Client: What is the target, and where does the binder sit?

Consultant: It is an HMA domain-containing protein from an unclassified Spiroplasma, possibly just one domain of it. The site spans helical stretches rich in lysine and glutamine, plus neighbouring loops.

Client: Here is the target: MTLVKIHVPELICSSCSMAIEKRLKKIPNIEFQIGIVTRTVKITYDETLVTKEVIFQQIKKAGYDFDEIATEQL

And the starting nanobody: QVQLQESGGGLVQPGGSLRLSCAASGSIESIDVVGWYRQAPGKQREPVAISFDDDDISYAEPVKGRFTISRDNAQNKVYLQMNSLKPEDTAVYYCWLYTYRDESSSWGQGTQVTVSS

Predicted structure:
Amino acid sequence: MTLVKIHVPELICSSCSMAIEKRLKKIPNIEFQIGIVTRTVKITYDETLVTKEVIFQQIKKAGYDFDEIATEQL
Amino acid sequence: QVQLQESGGGLVQPGGSLRLSCAASGSIESIDVVGWYRQAPGKQREPVAISFDDDDISYAEPVKGRFTISRDNAQNKVYLQMNSLKPEDTAVYYCWLYTYRDESSSWGQGTQVTVSS
């Protein structure tokens, strides 16, 4: 299991959060938390099933730029 | 239970092409997420291509522009067209299927692809 944490500068409202949530829900077997106040998204995933690149592509398809803060093995 | 069977693997020269097929059978209600994975000797299995629906596809960086995943939902088949093959593409290729309804996945038995002169 891997945890990735990203900062999304444009995550400023509930509709932004809903757009990201909709994309992330398409990915099998992940868990995520969206923090609007901190403008961060935390994603926990199985690195043998999906890659960080797959997760990042879904967030980009929601229309948002982001920066990776951290990635750690759990 | 869903059963997956890959075919189309083999030996090919560098620069060549292969088309992998995956037939799904058993208790299939829908095909939601499909993918192709590969495992080279001594390495972990890695994703190659994942299709979330007909127009939402992710490719591993080393295969972008060379490999194409597609599916025929009416026939419960998934394909991987592999072009411009390189020796580093040599691996056992696995078909993978996930259904949202059951929150479960199925793996194929694998098909060997060998790219060598």
């Amino acid at each position: 299991m891997t945890l990735v944490k990203i900062h999304v500068p444009e995550l400023i409202c509930s509709s932004c959060s809903m757009a990201i949530e909709k994309r992330l829900k398409k990915i099998p077997n992940i868990e995520f938390q969206i923090g609007i106040v901190t403008r961060t998204v935390k994603i926990t995933y199985d690195e043998t099933l999906v890659t960080k690149e797959v997760i990042f592509q879904q967030i980009k398809k929601a229309g948002y730029d982001f920066d990776e803060i951290a990635t750690e093995q759990l | 239970q869903v059963q997956l069977q890959e075919s189309g693997g083999g030996l090919v020269q560098p620069g060549g092409s292969l088309r992998l097929s995956c037939a799904a059978s058993g208790s299939i209600e829908s095909i939601d997420v499909v993918g192709w994975y590969r495992q080279a000797p001594g390495k972990q299995r890695e994703p190659v291509a994942i299709s979330f629906d007909d127009d939402d596809i992710s490719y591993a960086e080393p295969v972008k522009g060379r490999f194409t995943i597609s599916r025929d939902n009416a026939q419960n088949k998934v394909y991987l067209q592999m072009n411009s093959l390189k020796p580093e593409d040599t691996a056992v290729y696995y078909c993978w299927l996930y259904t949202y309804r059951d929150e479960s996945s199925s793996w194929g038995q694998g098909t060997q692809v060998t790219v060598s002169s």

How do they meet?

Consultant: Every structure and binding outcome here is predicted rather than measured. Numbering runs sequentially along each chain, without an antibody scheme. The binder's CDR2 faces target Arg23, Lys26 and Lys61, its CDR3 covers target Lys26 and Pro28, and its framework rests on target Leu49 and Thr51.

Client: Does the binder gain or lose affinity with glutamate in place of Ile50 and threonine in place of Asp56?

Consultant: It loses a great deal of predicted affinity, and no reliable pose emerges. Ile50 only grazes the target, whereas Asp56 forms salt bridges with target Arg23, Lys26 and Lys61 and a hydrogen bond to Gln58. Removing that charge may be responsible, but the substitutions come together.

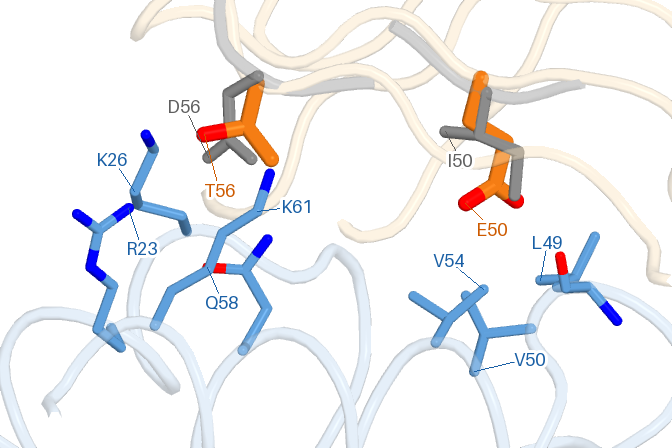
Glutamate and threonine in place of Ile50 and Asp56, overlaid on the earlier pose near target Arg23, Lys26, Val54 and Lys61, with old side chains gray, new ones orange and target residues blue. In every panel, a dashed line is a polar contact in that particular model; a bond that most other predictions lack is treated as absent in the text.

Client: Up, down or flat: how do tyrosine in place of Phe52 and lysine in place of Tyr100 affect binding?

Consultant: Sharply down, the prediction says. In the baseline, our best design so far, both rings lie against target Lys26, and Tyr100 hydrogen-bonds to its backbone. The variant has no dependable pose to show which substitution hurts.

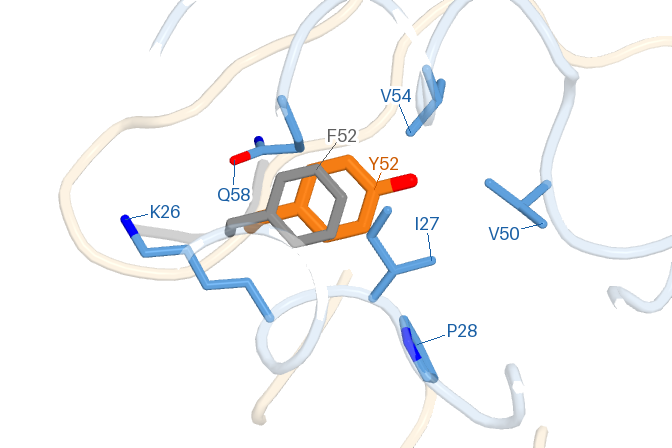
Tyrosine in place of Phe52, near target Lys26, Ile27 and Val54.

Client: In what direction, if any, would histidine in place of Tyr98 and arginine in place of Tyr100 move binding?

Consultant: Upward in the model, so both enter the baseline. His98 keeps the contact with target Pro28, and Arg100 keeps those with target Lys26. Elsewhere, binder Trp96 reaches target Leu49, and binder Glu103 hydrogen-bonds to the backbone of target Asn29. CDR3 may settle better, though neither substitution can take sole credit.

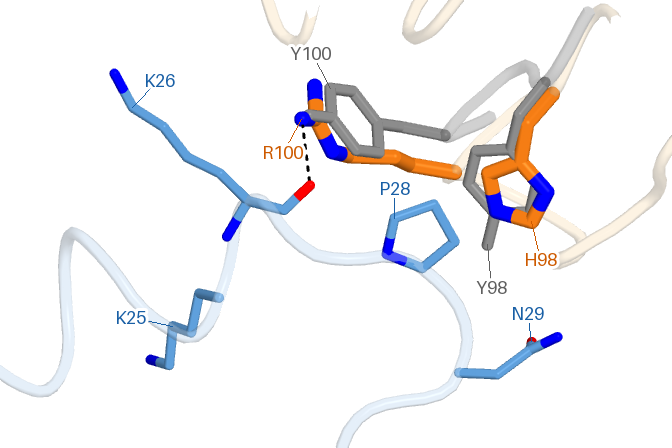
Histidine and arginine in place of Tyr98 and Tyr100, near target Lys26, Pro28 and Asn29.

Client: Does phenylalanine in place of Ser58 cost us anything?

Consultant: No, it gains predicted binding and is carried forward. Serine's hydrogen bond to target Gln57 gives way to a ring lying across Glu53, Val54 and Gln57, while binder Glu61 adds a backbone hydrogen bond to target Glu53. That coverage apparently outweighs losses elsewhere, including binder Asp53's salt bridge to target Lys26.

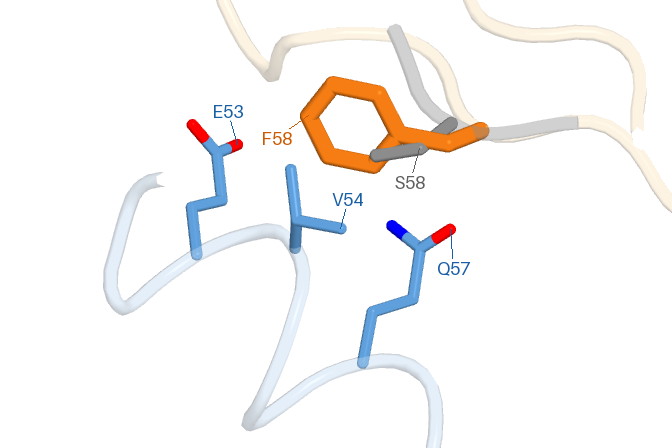
Phenylalanine in place of Ser58, near target Glu53, Val54 and Gln57.

Client: If glutamate in place of Asp56 were the only difference from the baseline, would binding remain the same?

Consultant: No, it is expected to fall steeply. Glutamate keeps the salt bridge to target Lys61 but drops those to Arg23 and Lys26, and binder Arg100 leaves target Lys26. Neighbouring binder aspartates pick up bridges without rescuing it, suggesting that side-chain length matters alongside charge.

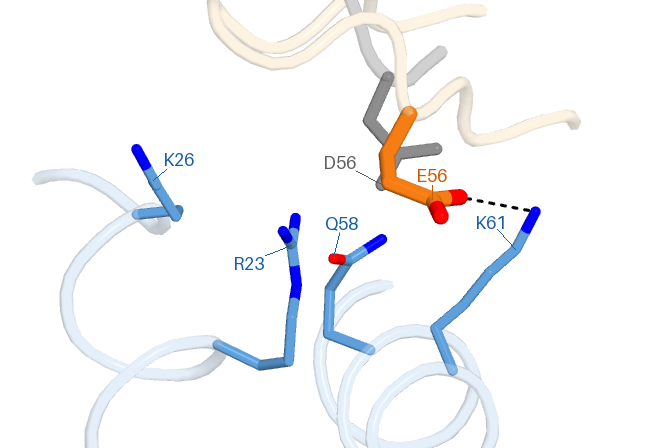
Glutamate in place of Asp56, near target Arg23, Lys26, Gln58 and Lys61.

Client: Does serine in place of Asp56 gain or lose affinity?

Consultant: It loses predicted affinity. Small and neutral, serine only brushes target Arg23, Gln58 and Lys61, and cannot supply aspartate's salt bridges.

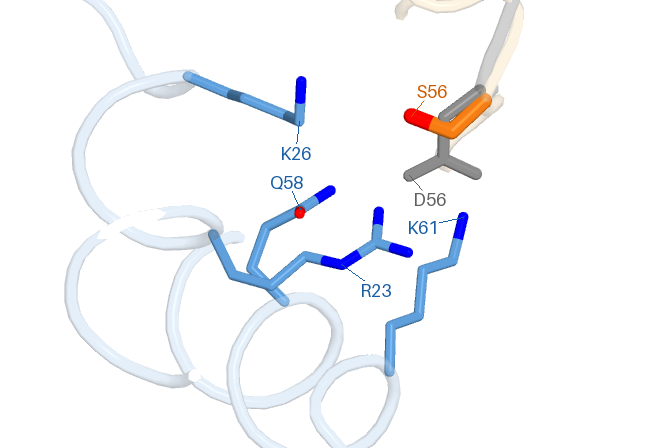
Serine in place of Asp56, near target Arg23, Lys26, Gln58 and Lys61.

Client: Up, down or flat for aspartate in place of Phe58?

Consultant: Down, as modelled. Aspartate finds a hydrogen bond to target Gln58 and a salt bridge to Lys61, but these seem a poor exchange for the ring's coverage of the helix.

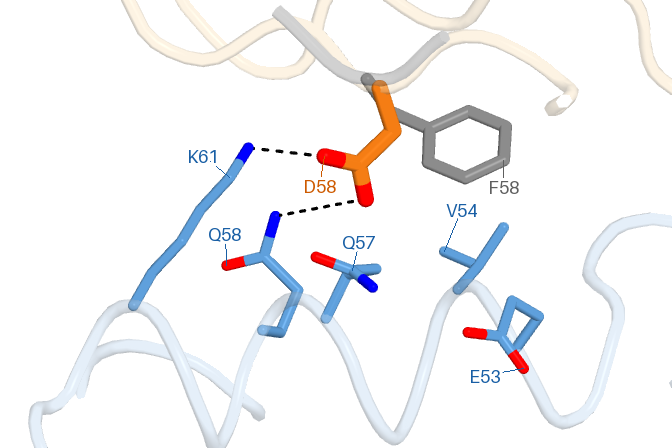
Aspartate in place of Phe58, near target Val54, Gln58 and Lys61.

Client: Which way would valine in place of Phe58 move binding?

Consultant: Far downward, by prediction. Valine touches target Gln57 but no longer covers Glu53 or Val54. Being hydrophobic is apparently insufficient without the ring's reach.

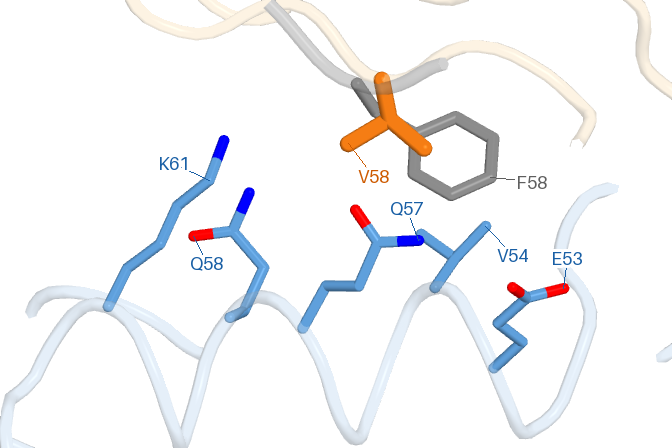
Valine in place of Phe58, near target Glu53, Val54 and Gln57.

Client: Is there any cost to tyrosine in place of Phe52 alone?

Consultant: No, computed binding improves, and Tyr52 joins the baseline. Either ring rests on target Lys26, so the contacts don't explain the gain. It casts suspicion on binder Lys100 in the earlier pair, although the baseline has since changed.

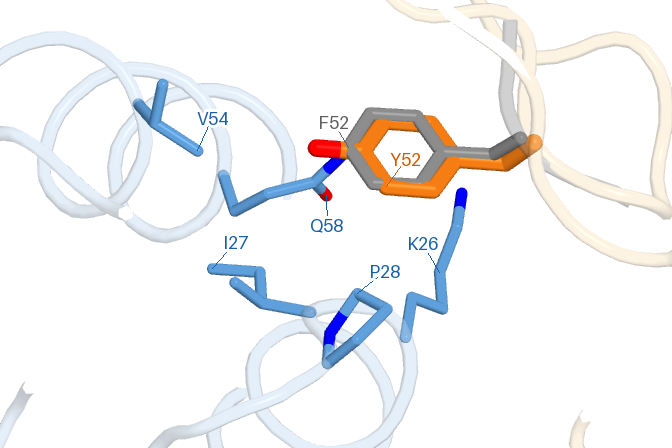
Tyrosine in place of Phe52, near target Lys26, Ile27 and Pro28.

Client: With valine in place of Asp56 and tyrosine in place of Phe58, would binding stay the same?

Consultant: No, it is predicted to drop heavily, with no trustworthy pose. Valine cannot pair with the target's positive cluster, a likely cause, so tyrosine's own effect stays unknown.

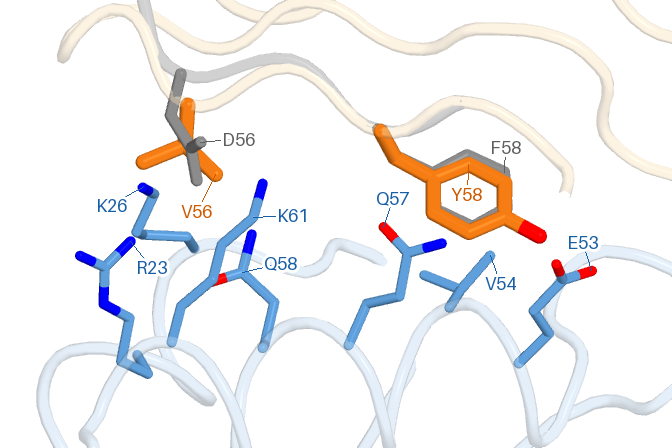
Valine and tyrosine in place of Asp56 and Phe58, overlaid on the earlier pose near target Arg23, Val54 and Lys61.

Client: Do we gain or lose affinity with tryptophan in place of both Tyr52 and Tyr59?

Consultant: We lose it in the model. Trp59 preserves the backbone hydrogen bond to target Gln57. Trp52 adds a bond to the backbone of target Lys26, but binder Arg100 loses its own, and binder Val33 and Pro47 come off target Pro28 and Val54. The added bulk may unsettle the fit.

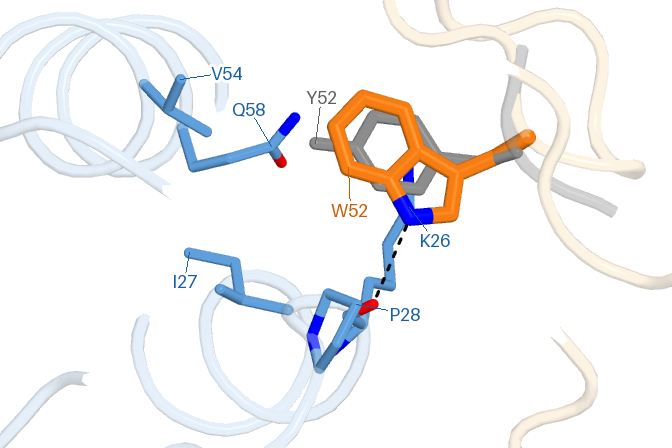
Tryptophan in place of Tyr52, near target Lys26, Pro28 and Val54.

Client: Up, down or flat for leucine in place of Asp56 and asparagine in place of Phe58?

Consultant: Far down in the prediction, which offers no convincing pose. The variant removes both the charge facing the target's basic residues and the ring on its helix, and their shares cannot be separated.

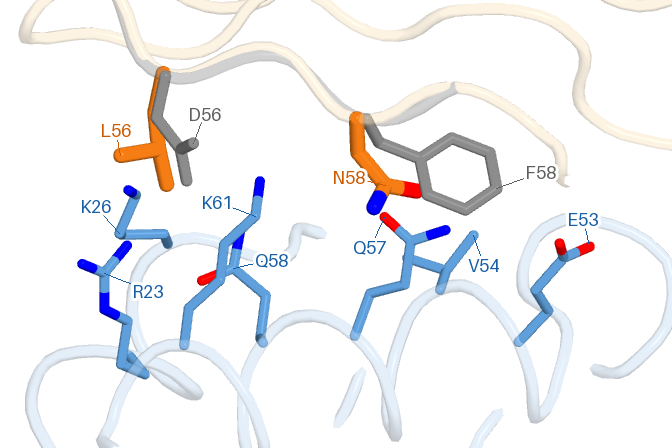
Leucine and asparagine in place of Asp56 and Phe58, overlaid on the earlier pose near target Lys26, Val54 and Lys61.

Client: Where would aspartate in place of Ser105 move binding?

Consultant: Upward, as computed, and the baseline adopts it. Serine hardly reaches target Asn29, whereas aspartate hydrogen-bonds to it. A carboxylate is a good acceptor for an amide, which plausibly explains the gain.

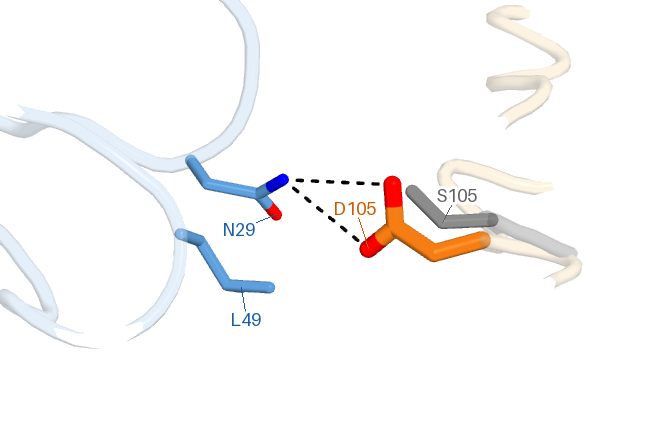
Aspartate in place of Ser105, near target Asn29 and Leu49.

Client: Do serine in place of Glu29 and glycine in place of Asp55 cost us anything?

Consultant: Yes, predicted binding is lost. Neither binder position has a lasting target contact before or after, so contacts give no explanation. Reduced negative charge or a looser loop might contribute.

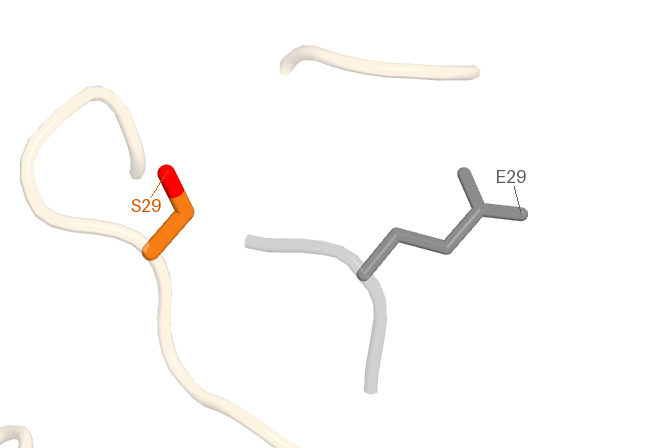
Serine in place of Glu29, with the old binder overlaid on the new pose and no target residue close enough to draw.

Client: With only aspartate in place of Thr99 and threonine in place of Ser104, would binding remain the same?

Consultant: Yes, it is expected to stay about level, so the baseline stands. Neither position steadily engages the target in either form. Binder Asp54 loses a salt bridge to target Lys26, at little apparent cost.

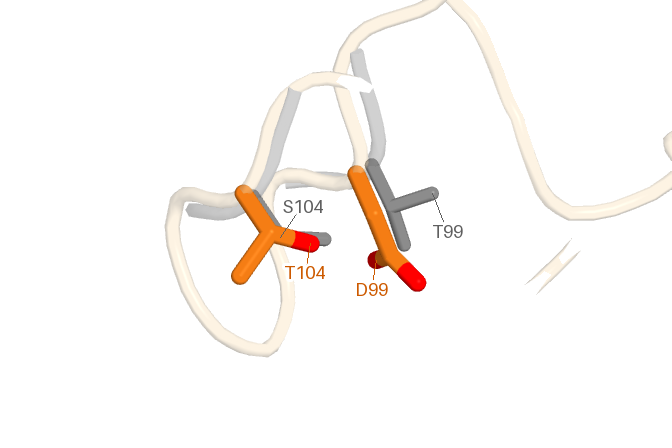
Aspartate and threonine in place of Thr99 and Ser104, with no target residue close enough to draw.

Client: Does tryptophan in place of Tyr52, by itself, gain or lose affinity?

Consultant: It suffers a large predicted loss. Trp52 again bonds to the backbone of target Lys26, while binder Arg100 loses both its hydrogen bond and its packing there. The larger ring seems to compete with Arg100 for that residue.

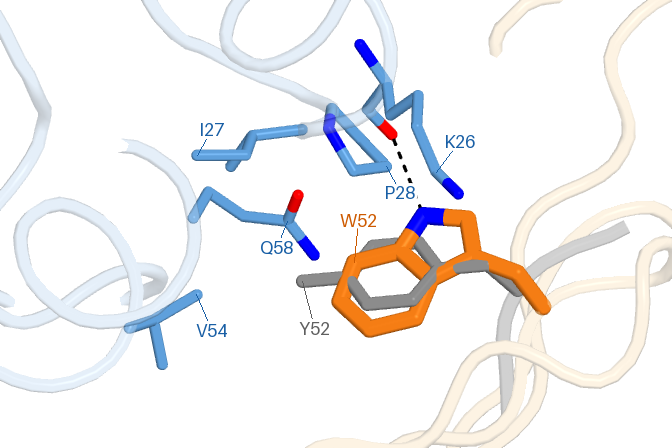
Tryptophan in place of Tyr52, near target Lys26, Ile27 and Pro28.

Client: Up, down or flat for glycine in place of Asp56?

Consultant: Steeply down in the model, without a reliable pose. Glycine has no side chain to replace the salt bridges or the hydrogen bond to target Gln58, and may also loosen CDR2.

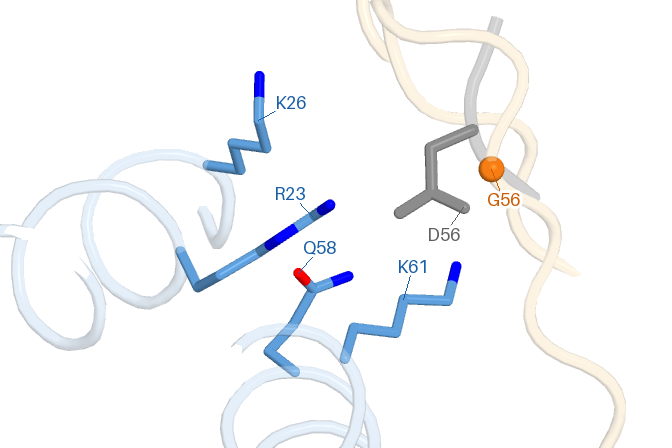
Glycine in place of Asp56, near target Arg23, Lys26, Gln58 and Lys61.

Client: In what direction, if any, would aspartate in place of Thr99 alone move binding?

Consultant: Predicted binding roughly stays put, and the baseline keeps threonine. Neither residue holds on to the target. Nearby contacts shuffle, with binder Asp53 gaining a bridge to target Lys26 and binder Arg100 losing its packing there.

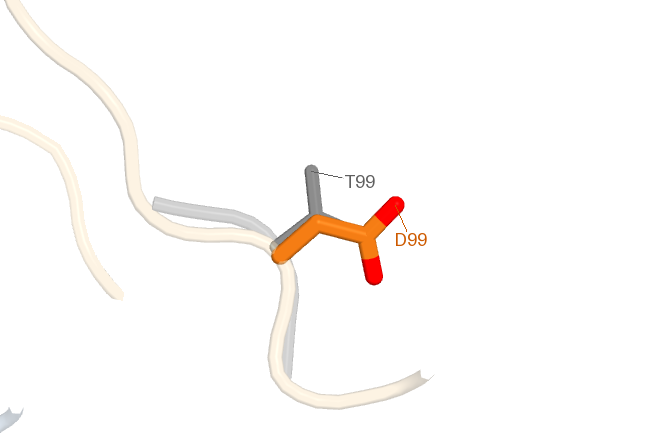
Aspartate in place of Thr99, with no target residue close enough to draw.

Client: Which design comes out best?

Consultant: The binder carrying Tyr52, Phe58, His98, Arg100 and Asp105. It is predicted to bind far better than the start, with a confidently modelled interface.

Its sequence is: QVQLQESGGGLVQPGGSLRLSCAASGSIESIDVVGWYRQAPGKQREPVAISYDDDDIFYAEPVKGRFTISRDNAQNKVYLQMNSLKPEDTAVYYCWLHTRRDESDSWGQGTQVTVSS

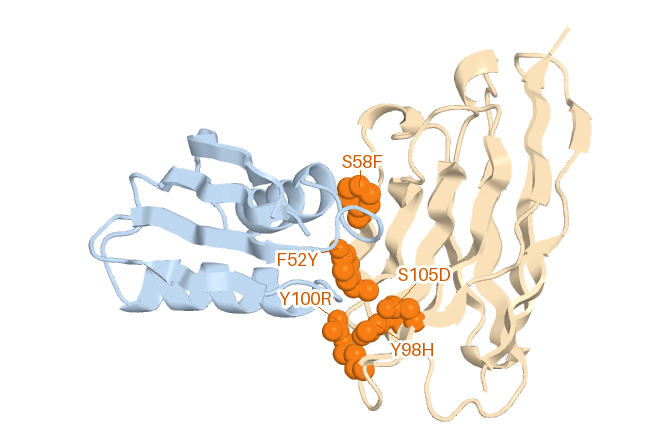
The whole final complex, with the target pale blue, the binder pale orange and side chains that differ from the start as orange spheres.

Client: So what does this target want from a binder?

Consultant: The predictions favor a short acidic side chain, aspartate, at binder position 56, amid target Arg23, Lys26 and Lys61. They favor phenylalanine at 58 across the target helix, tyrosine at 52 against target Lys26, and aspartate at 105 for target Asn29. Binder His98 and Arg100 are favored as a pair on target Pro28 and Lys26. Binder Val33 and Trp96 also cover target Pro28, and binder Tyr37 and Trp107 cover target Leu49, though no variant tests them.

The predictions argue against replacing binder Asp56, even with glutamate, against small side chains at 58, and against tryptophan at 52, whose extra hydrogen bond comes with lost contacts elsewhere.